The binder covers a patch of a hemolysin from Acidobacteriota where short helices, loops and the edge of a strand bring greasy and charged side chains together. The design is a 66-residue minibinder, and the target shown may be a single domain of the full protein.

Target sequence: MPTTAVLVHDCGNPLAKTVLFRVGMAQTLEDVIKCQRLRCLVFNCELGEGLDSSSQCGLDRDPFDFICDHLMVHEAATGKLAGTYRMQSGYRAKGNLGYYGEQFFDFRPFEPLRSEVLELGRACVHEKYRNTSVLHMLWKGIARYSQSCGARYLIGCRSLSSQDEDEGMALYETLREKYLAAPSLRTRPVEGRQCKPSGTHAAPPRPPRLFRAYLDISARVCGPPAIDREFKTIDFLTLVDLQALPNRVRTRFF

Starting binder: MTKEEKKLKEVEKELEIAAKELAKEKGLTVKEKMAILQEIFYELADPEESFNDYRKIIQKQWKKFA

Predicted structure:
């Protein structure tokens, strides 16, 4: 997928200068390292989550980085990396390390859909650019990528930066009311990854910004969350069916 | 042969040697072997080179652990 320059401005401020962003895929190892550095800055330094090894080297990286393709949004004027996602098709997962999410969730419901799955992960937007169109640029890049590989289902984890299992289950209980996936697309955490509530009813936290944004474009929650003690998160497996998008959402991405 | 092609072959050769040694390690999981090989790769590779070329090399070597 070639690099594309996109003219974007801050729609909420009529006096703001236009900022040009470029959307493209990582082409060099240096590009991937830029993605890893941004991920470490956001996950480890800002959110207090992420792998211990990432804090030691300043880069968030794992073996999936050499399987996935890496989507990048740069501020054109500075070359600064503003946002990233990584992604792999269901077939690429099968031929290599499996789905990343299989470490935490039972993916058997998705086996019949493998040819149409795109797994997403490691999404982050630099804090400087969170009041900009960068997140929407990332989603447009994902939509284009999904067309190139015939994907219909976007599947990936959305995280709460927490190790409080009561908090995770409380959030799930609020989300299941409106956002639970269809029965055939429901999952459970694998053995050893289940959140185990203490019996004390915790107040549900507000979902993180990227999580809320994903729900707003019609993402569904596939089931109870999993605890990730290495990345220090509570993960919710989510799904977007691109053929079921509301017209207003489809128009924004296609 | 270009400078870039020579570097790619040097990296491939060094990774193959490391992967053969890692494949013999009985005390390491497949995932641990992959992670170790990945760290060796970062030390050898030229960051300005093609990511696609480099990842094909490391993916080929990872199959030795399967």
């Amino acid at each position: 997928m070639p690099t594309t320059a996109v003219l974007v401005h801050d729609c909420g401020n009529p006096l703001a200068k236009t900022v040009l962003f470029r959307v493209g895929m990582a082409q060099t190892l240096e590009d991937v390292i830029k993605c890893q550095r941004l991920r470490c800055l956001v996950f480890n330094c800002e959110l207090g989550e992420g792998l211990d090894s990432s804090s030691q080297c300043g880069l968030d990286r794992d073996p999936f980085d050499f399987i996935c393709d890496h989507l990048m949004v740069h501020e054109a004027a500075t070359g600064k990396l503003a946002g990233t996602y990584r992604m792999q098709s269901g077939y690429r997962a099968k031929g290599n390390l499996g789905y990343y999410g299989e470490q935490f969730f039972d993916f058997r419901p998705f086996e019949p859909l493998r040819s149409e799955v795109l797994e997403l992960g490691r999404a982050c937007v630099h804090e400087k650019y969170r009041n900009t169109s960068v997140l929407h640029m990332l989603w447009k890049g994902i939509a284009r990528y999904s067309q190139s590989c015939g994907a219909r289902y976007l599947i990936g984890c959305r995280s709460l930066s927490s190790q409080d299992e009561d908090e995770g289950m409380a959030l799930y209980e609020t989300l299941r009311e409106k956002y639970l996936a269809a029965p055939s697309l429901r999952t459970r955490p694998v053995e050893g990854r289940q959140c185990k509530p203490s019996g004390t009813h915790a107040a549900p936290p507000r979902p993180p910004r990227l999580f809320r944004a994903y729900l707003d474009i019609s993402a569904r929650v596939c089931g109870p969350p999993a605890i990730d003690r290495e990345f220090k998160t509570i993960d919710f497996l989510t799904l977007v069916d691109l053929q079921a998008l509301p017209n207003r959402v489809r128009t924004r991405f296609f | 042969m270009t400078k870039e092609e020579k570097k790619l072959k040097e990296v491939e050769k060094e990774l193959e040697i490391a992967a053969k040694e890692l494949a013999k390690e009985k005390g390491l999981t497949v995932k641990e072997k992959m992670a170790i090989l990945q760290e060796i790769f970062y030390e050898l590779a030229d960051p300005e080179e093609s990511f696609n070329d480099y990842r094909k090399i490391i993916q080929k070597q990872w199959k030795k652990f399967a």

Nothing here is measured in a lab: structures and outcomes alike are computed. Each step mutates the binder and compares it with the parent sequence, the best design so far.

Problem: With serine 50 to tyrosine and phenylalanine 51 to histidine, is the predicted binder stronger or weaker than the parent sequence?

Solution: Much weaker, by prediction. In the binder's third helix, Phe51 packs against target Thr28, Leu29, Val32, Phe66 and His70, and its backbone hydrogen-bonds to target Gln27. His51 only grazes target Gln27 and Thr28, as does Tyr50 in the preceding loop. Polar histidine may suit this largely greasy site poorly, though either mutation could contribute.

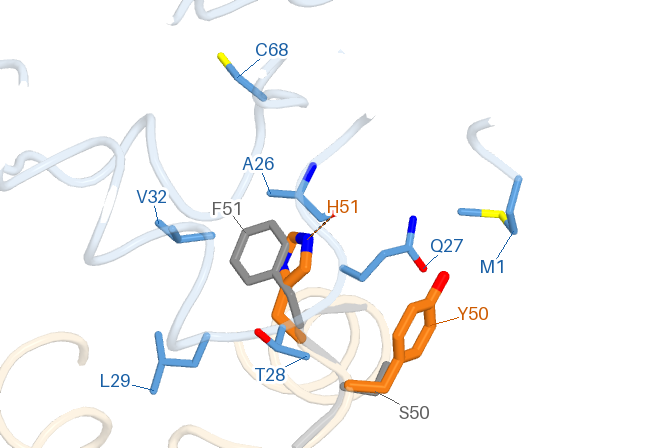
Serine 50 to tyrosine and phenylalanine 51 to histidine near target Gln27, Thr28 and Leu29, with old side chains gray, new ones orange and target residues blue. Dashes in these pictures mark polar contacts in a single prediction; the text follows the consensus of the predictions, so the two can differ.

Problem: What do glutamine 38 to serine and phenylalanine 51 to isoleucine do to the modelled interaction?

Solution: They loosen it. In the binder's second helix, the shorter Ser38 touches target Pro63 and Phe66 but lacks glutamine's hydrogen bond to the target's Asp62 backbone. Binder Ile51 misses target Val32 and His70. Either loss could matter.

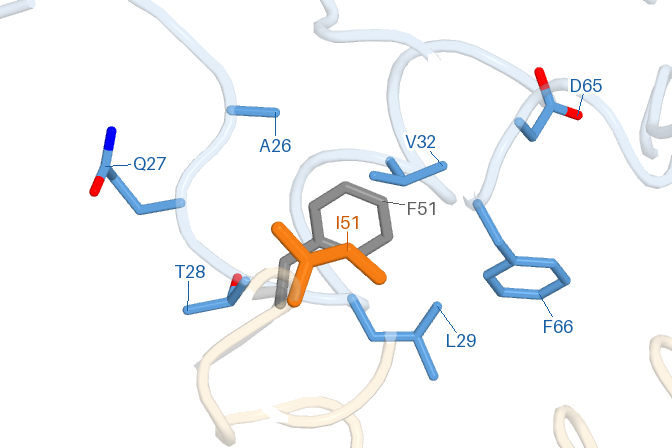
Phenylalanine 51 to isoleucine beside target Leu29, Val32 and Phe66.

Problem: Is glutamate 48 to proline likely to improve, impair or maintain binding?

Solution: It likely impairs binding severely. The binder's Glu48 lies near the like-charged target Glu30, so removing it looks helpful, yet the variant cannot be placed reliably on the target. Proline's rigid backbone may distort this binder loop.

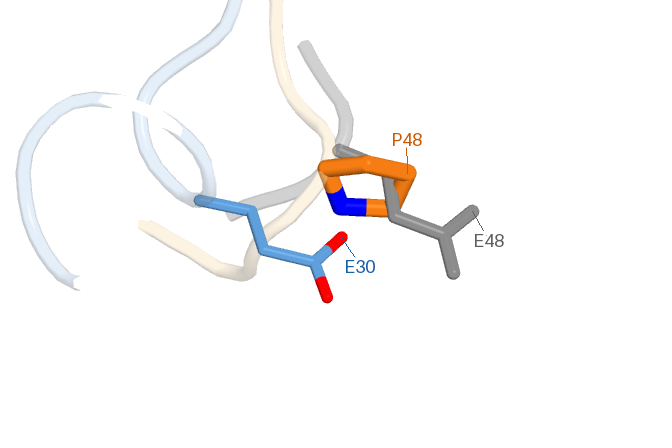
Glutamate 48 to proline near target Glu30.

Problem: True or false: tyrosine 42 to glycine is expected to cost some binding.

Solution: True, and the predicted loss is large. From the second helix, binder Tyr42 packs against target Leu29, Arg61 and Phe66 and hydrogen-bonds to target Gln36. Glycine makes no lasting contact, probably leaving a gap, and may also weaken the helix.

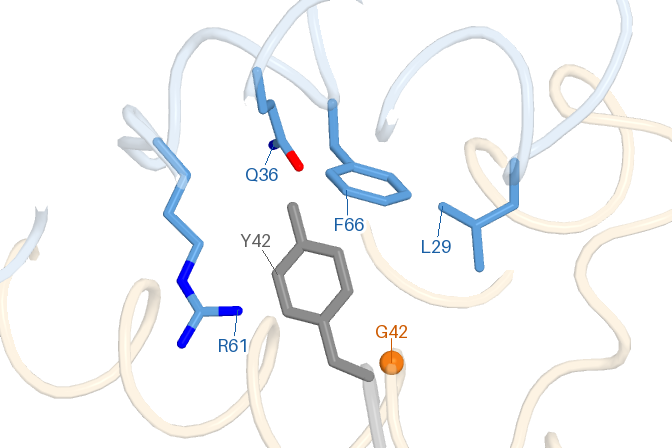
Tyrosine 42 to glycine beside target Leu29, Gln36, Arg61 and Phe66.

Problem: Do lysine 31 to tyrosine and proline 47 to glutamate raise, lower or preserve predicted binding?

Solution: They raise it, and both enter the parent sequence. In the second helix, binder Tyr31 trades lysine's hydrogen bond with target Gln103 for packing against target Pro63 and Phe64. In the loop, binder Glu47 keeps the backbone hydrogen bonds to target Leu29 and Glu30 and also reaches target Ile33. Broader nonpolar contact may explain the gain, but the credit cannot be divided.

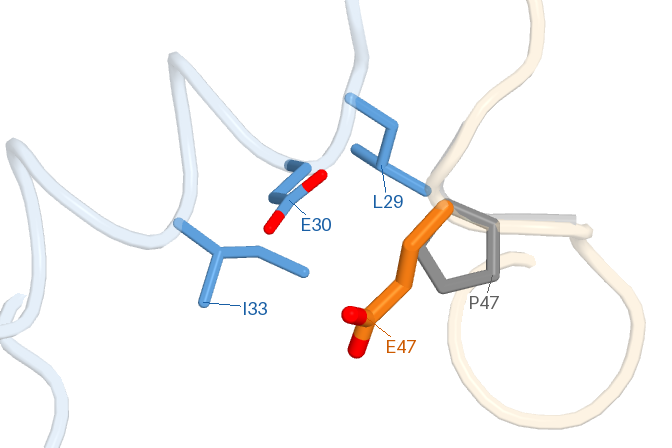
Proline 47 to glutamate beside target Leu29, Glu30 and Ile33.

Problem: Does arginine 55 to asparagine give a stronger or weaker predicted binder?

Solution: A far weaker one. From the third helix, binder Arg55 forms a salt bridge with target Asp69, hydrogen-bonds to the target backbone at Ile67 and Cys68, and lies against target Phe66. Short, neutral asparagine merely brushes that ring. Reach and charge apparently outweigh any repulsion from nearby target Arg92.

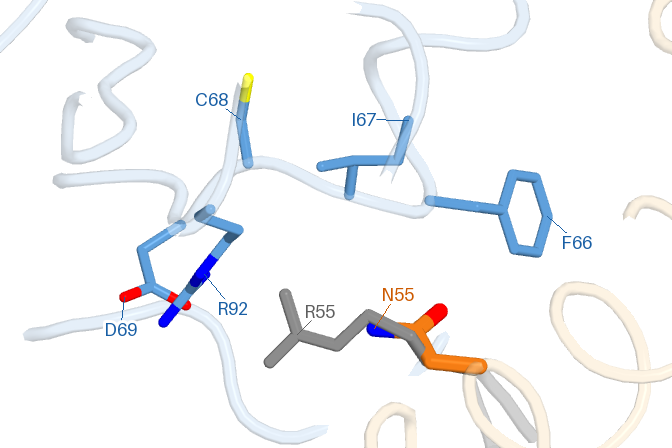
Arginine 55 to asparagine beside target Phe66, Ile67, Cys68, Asp69 and Arg92.

Problem: What does phenylalanine 41 to leucine do to the computed interaction?

Solution: It tightens it, so the parent sequence takes Leu41. This second-helix position keeps its contact with target Phe66 but gives up target Leu29. Lost contact does not explain a gain; perhaps a smaller nonpolar side chain fits more comfortably.

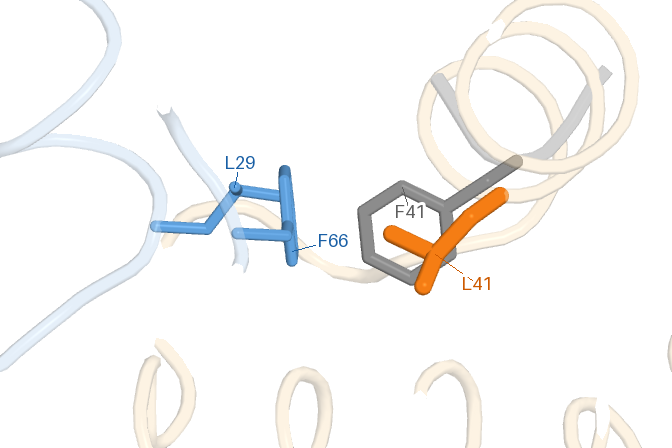
Phenylalanine 41 to leucine beside target Leu29 and Phe66.

Problem: Should we expect serine 50 to tyrosine with phenylalanine 51 to tryptophan to improve, impair or maintain binding?

Solution: Predicted binding is badly impaired. Binder Trp51 keeps all of phenylalanine's partners and adds target Leu29, while binder Tyr50 settles against target Gln27. Binder Tyr31 loses a contact with target Leu97, but the contacts hardly account for so large a drop. The added bulk may be awkward.

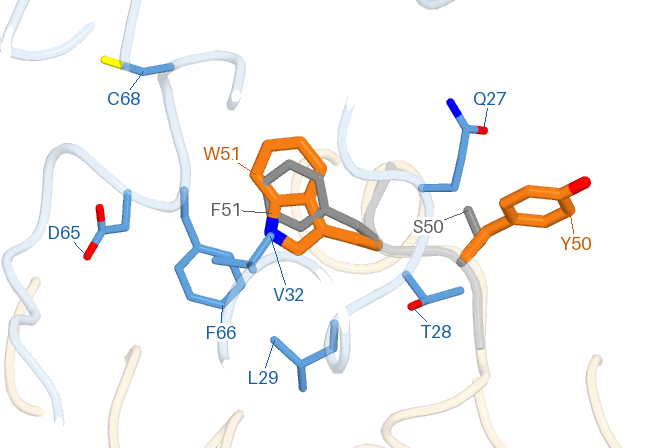
Serine 50 to tyrosine and phenylalanine 51 to tryptophan beside target Gln27, Leu29 and Phe66.

Problem: True or false: glutamate 47 to proline with phenylalanine 51 to isoleucine would cost predicted binding.

Solution: True, binding is lost in the model. Binder Pro47 keeps its backbone bonds but no longer reaches target Ile33, and binder Ile51 misses target His70. The backbone bond from binder Glu49 to target Leu29 also disappears. This step cannot separate the two mutations.

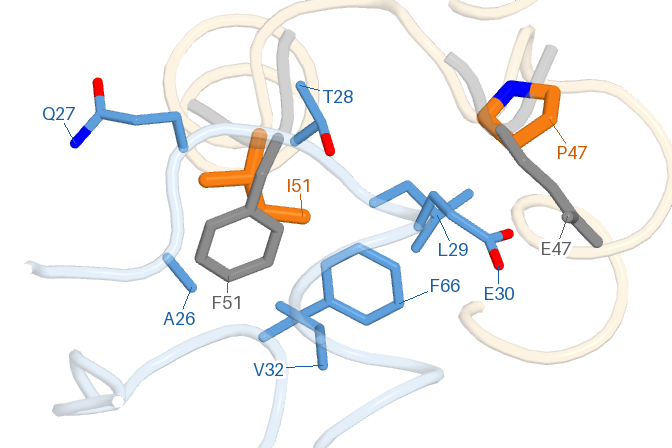
Glutamate 47 to proline and phenylalanine 51 to isoleucine beside target Leu29, Glu30 and Phe66.

Problem: Do glutamate 47 to methionine and phenylalanine 51 to alanine raise, lower or preserve modelled binding?

Solution: They lower it sharply. Binder Met47 packs against target Leu29, Glu30 and Ile33 but loses the backbone bond to Leu29. Binder Ala51 keeps its backbone bond yet packs only against target Thr28. The space vacated by the ring is a plausible cause, though methionine may share the blame.

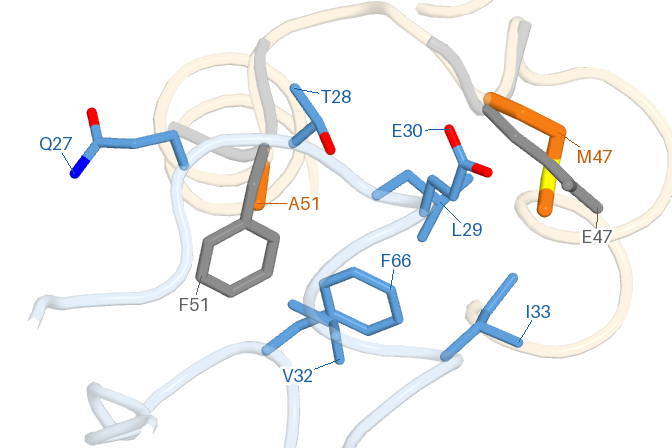
Glutamate 47 to methionine and phenylalanine 51 to alanine beside target Thr28, Ile33 and Phe66.

Problem: Is phenylalanine 51 to isoleucine, on its own, predicted to bind more strongly or more weakly?

Solution: More weakly. Binder Ile51 touches target Gln27, Thr28, Leu29, Val32 and Phe66 but not His70, and binder Ile58 slips off target Phe66. Greasiness alone seems insufficient, and the flat ring's shape probably matters. This mutation could account for the losses in both earlier pairs containing it.

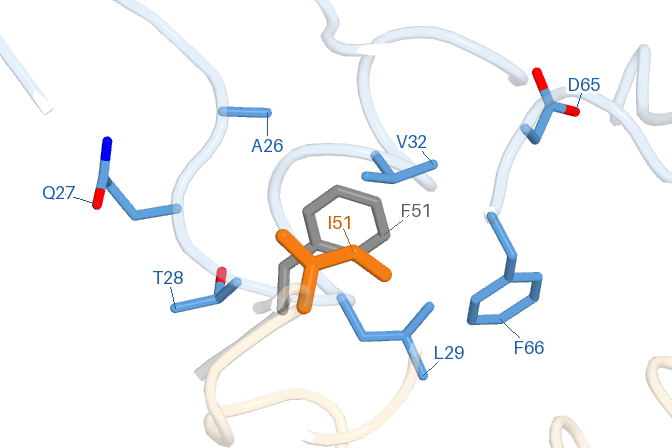
Phenylalanine 51 to isoleucine beside target Thr28, Leu29, Val32 and Phe66.

Problem: What do tyrosine 31 to leucine and phenylalanine 51 to tryptophan do to the predicted interaction?

Solution: They loosen it greatly. Binder Leu31 retains target Pro63, Phe64 and Leu97, and binder Trp51 adds target Leu29 and Asp65, so the contacts offer no explanation. Tryptophan has now appeared in two heavy losses, which suggests it is oversized here, although neither step tests it alone.

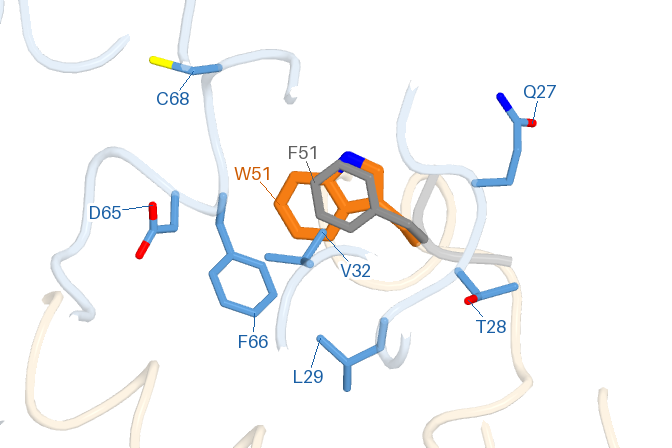
Phenylalanine 51 to tryptophan beside target Leu29, Asp65 and Phe66.

Problem: Are tyrosine 31 to phenylalanine and glutamate 48 to arginine likely to improve, impair or maintain binding?

Solution: They likely maintain it, and the parent sequence stays unchanged. Binder Phe31 keeps target Pro63 and Phe64 but loses Leu97, while binder Arg48 only skims target Thr28 and Glu30. Unless the effects cancel, neither the tyrosine hydroxyl nor the charge at binder position 48 seems to matter much.

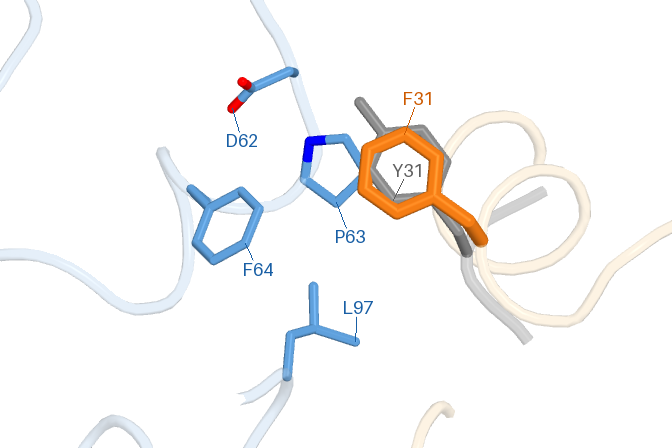
Tyrosine 31 to phenylalanine beside target Pro63, Phe64 and Leu97.

Problem: True or false: glutamate 48 to lysine with phenylalanine 51 to valine would cost binding in the model.

Solution: True, predicted binding falls. Binder Lys48 turns a like-charge pairing into a salt bridge with target Glu30, but binder Val51 misses target Val32 and His70. Any benefit from the bridge appears too small to offset the lost ring.

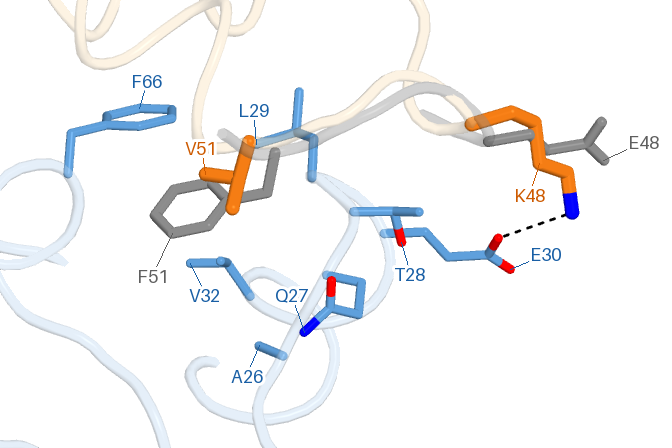
Glutamate 48 to lysine and phenylalanine 51 to valine beside target Glu30, Val32 and Phe66.

Problem: Does glutamate 49 to tyrosine raise, lower or preserve expected binding?

Solution: It raises it, and Tyr49 joins the parent sequence. Before and after, this loop residue meets the target only through a backbone hydrogen bond to Leu29. Nearby, binder Phe51 regains target Leu29, and binder Glu48 is no longer close to target Glu30. The benefit may be indirect, coming from how the loop sits.

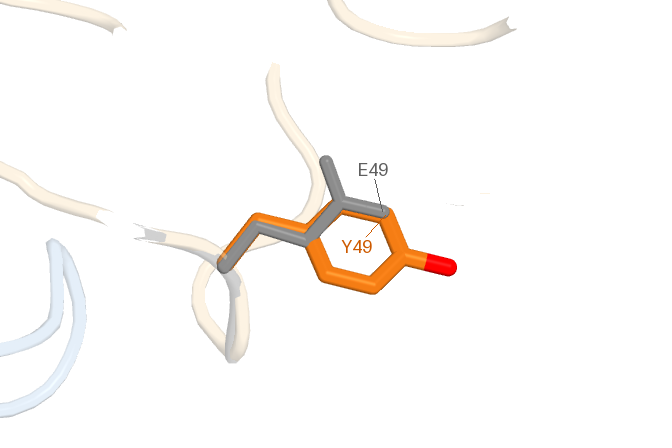
Glutamate 49 to tyrosine, with no target residue close enough to be drawn.

Problem: Does leucine 41 to arginine make the predicted binder stronger or weaker?

Solution: Far weaker. Binder Leu41 rests against target Phe66, whereas the arginine variant has no dependable placement on the target. A long, charged side chain probably sits badly in a spot that accommodates nonpolar leucine and phenylalanine.

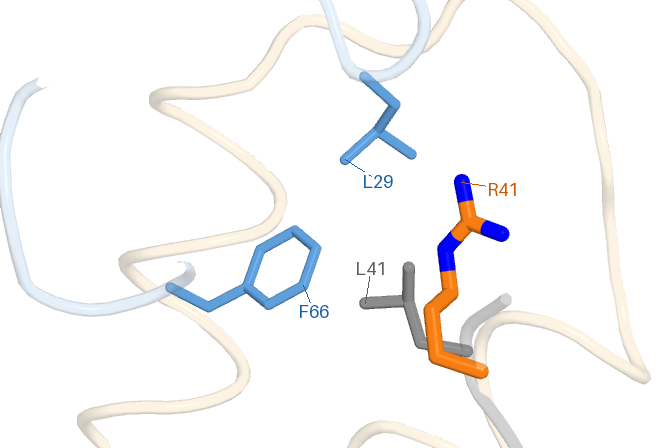
Leucine 41 to arginine beside target Leu29 and Phe66.

The best design carries lysine 31 to tyrosine, phenylalanine 41 to leucine, proline 47 to glutamate and glutamate 49 to tyrosine. It is predicted to bind far better than the starting binder, and its interface is modelled with confidence.

Final binder: MTKEEKKLKEVEKELEIAAKELAKEKGLTVYEKMAILQEILYELADEEYSFNDYRKIIQKQWKKFA

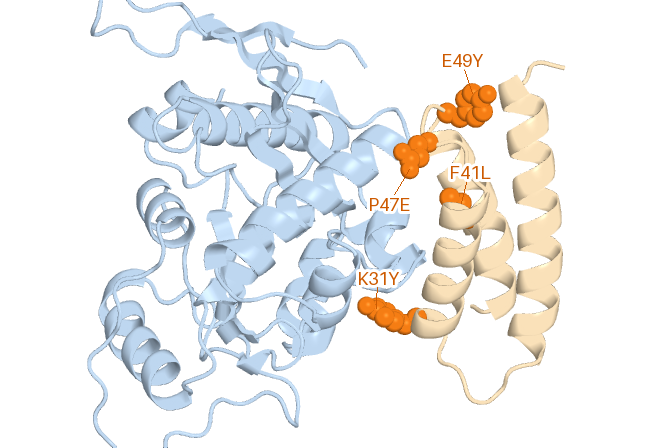
The whole final complex, with the target pale blue, the binder pale orange and side chains that differ from the start as orange spheres.

For this target, the predictions favor well-fitted nonpolar cover around its Leu29 and Phe66, edged by polar contacts. On the binder, that means phenylalanine at 51, leucine at 41, and tyrosine at 42, which also hydrogen-bonds to target Gln36. They favor arginine at binder position 55, reaching target Asp69 and the adjacent backbone.

The binder's loop should keep its backbone bonds to target Leu29 and Glu30, with tyrosine preferred at 49. Glutamate at binder position 47 and an aromatic ring at 31, facing target Pro63, also appear favorable, though they were gained together.

The predictions argue against proline at binder position 48, glycine at 42, arginine at 41 and a short neutral side chain at 55. Every variant that replaces binder Phe51 fares worse, although only isoleucine is tested alone, so extra contacts or a new salt bridge should not be expected to make up for that ring.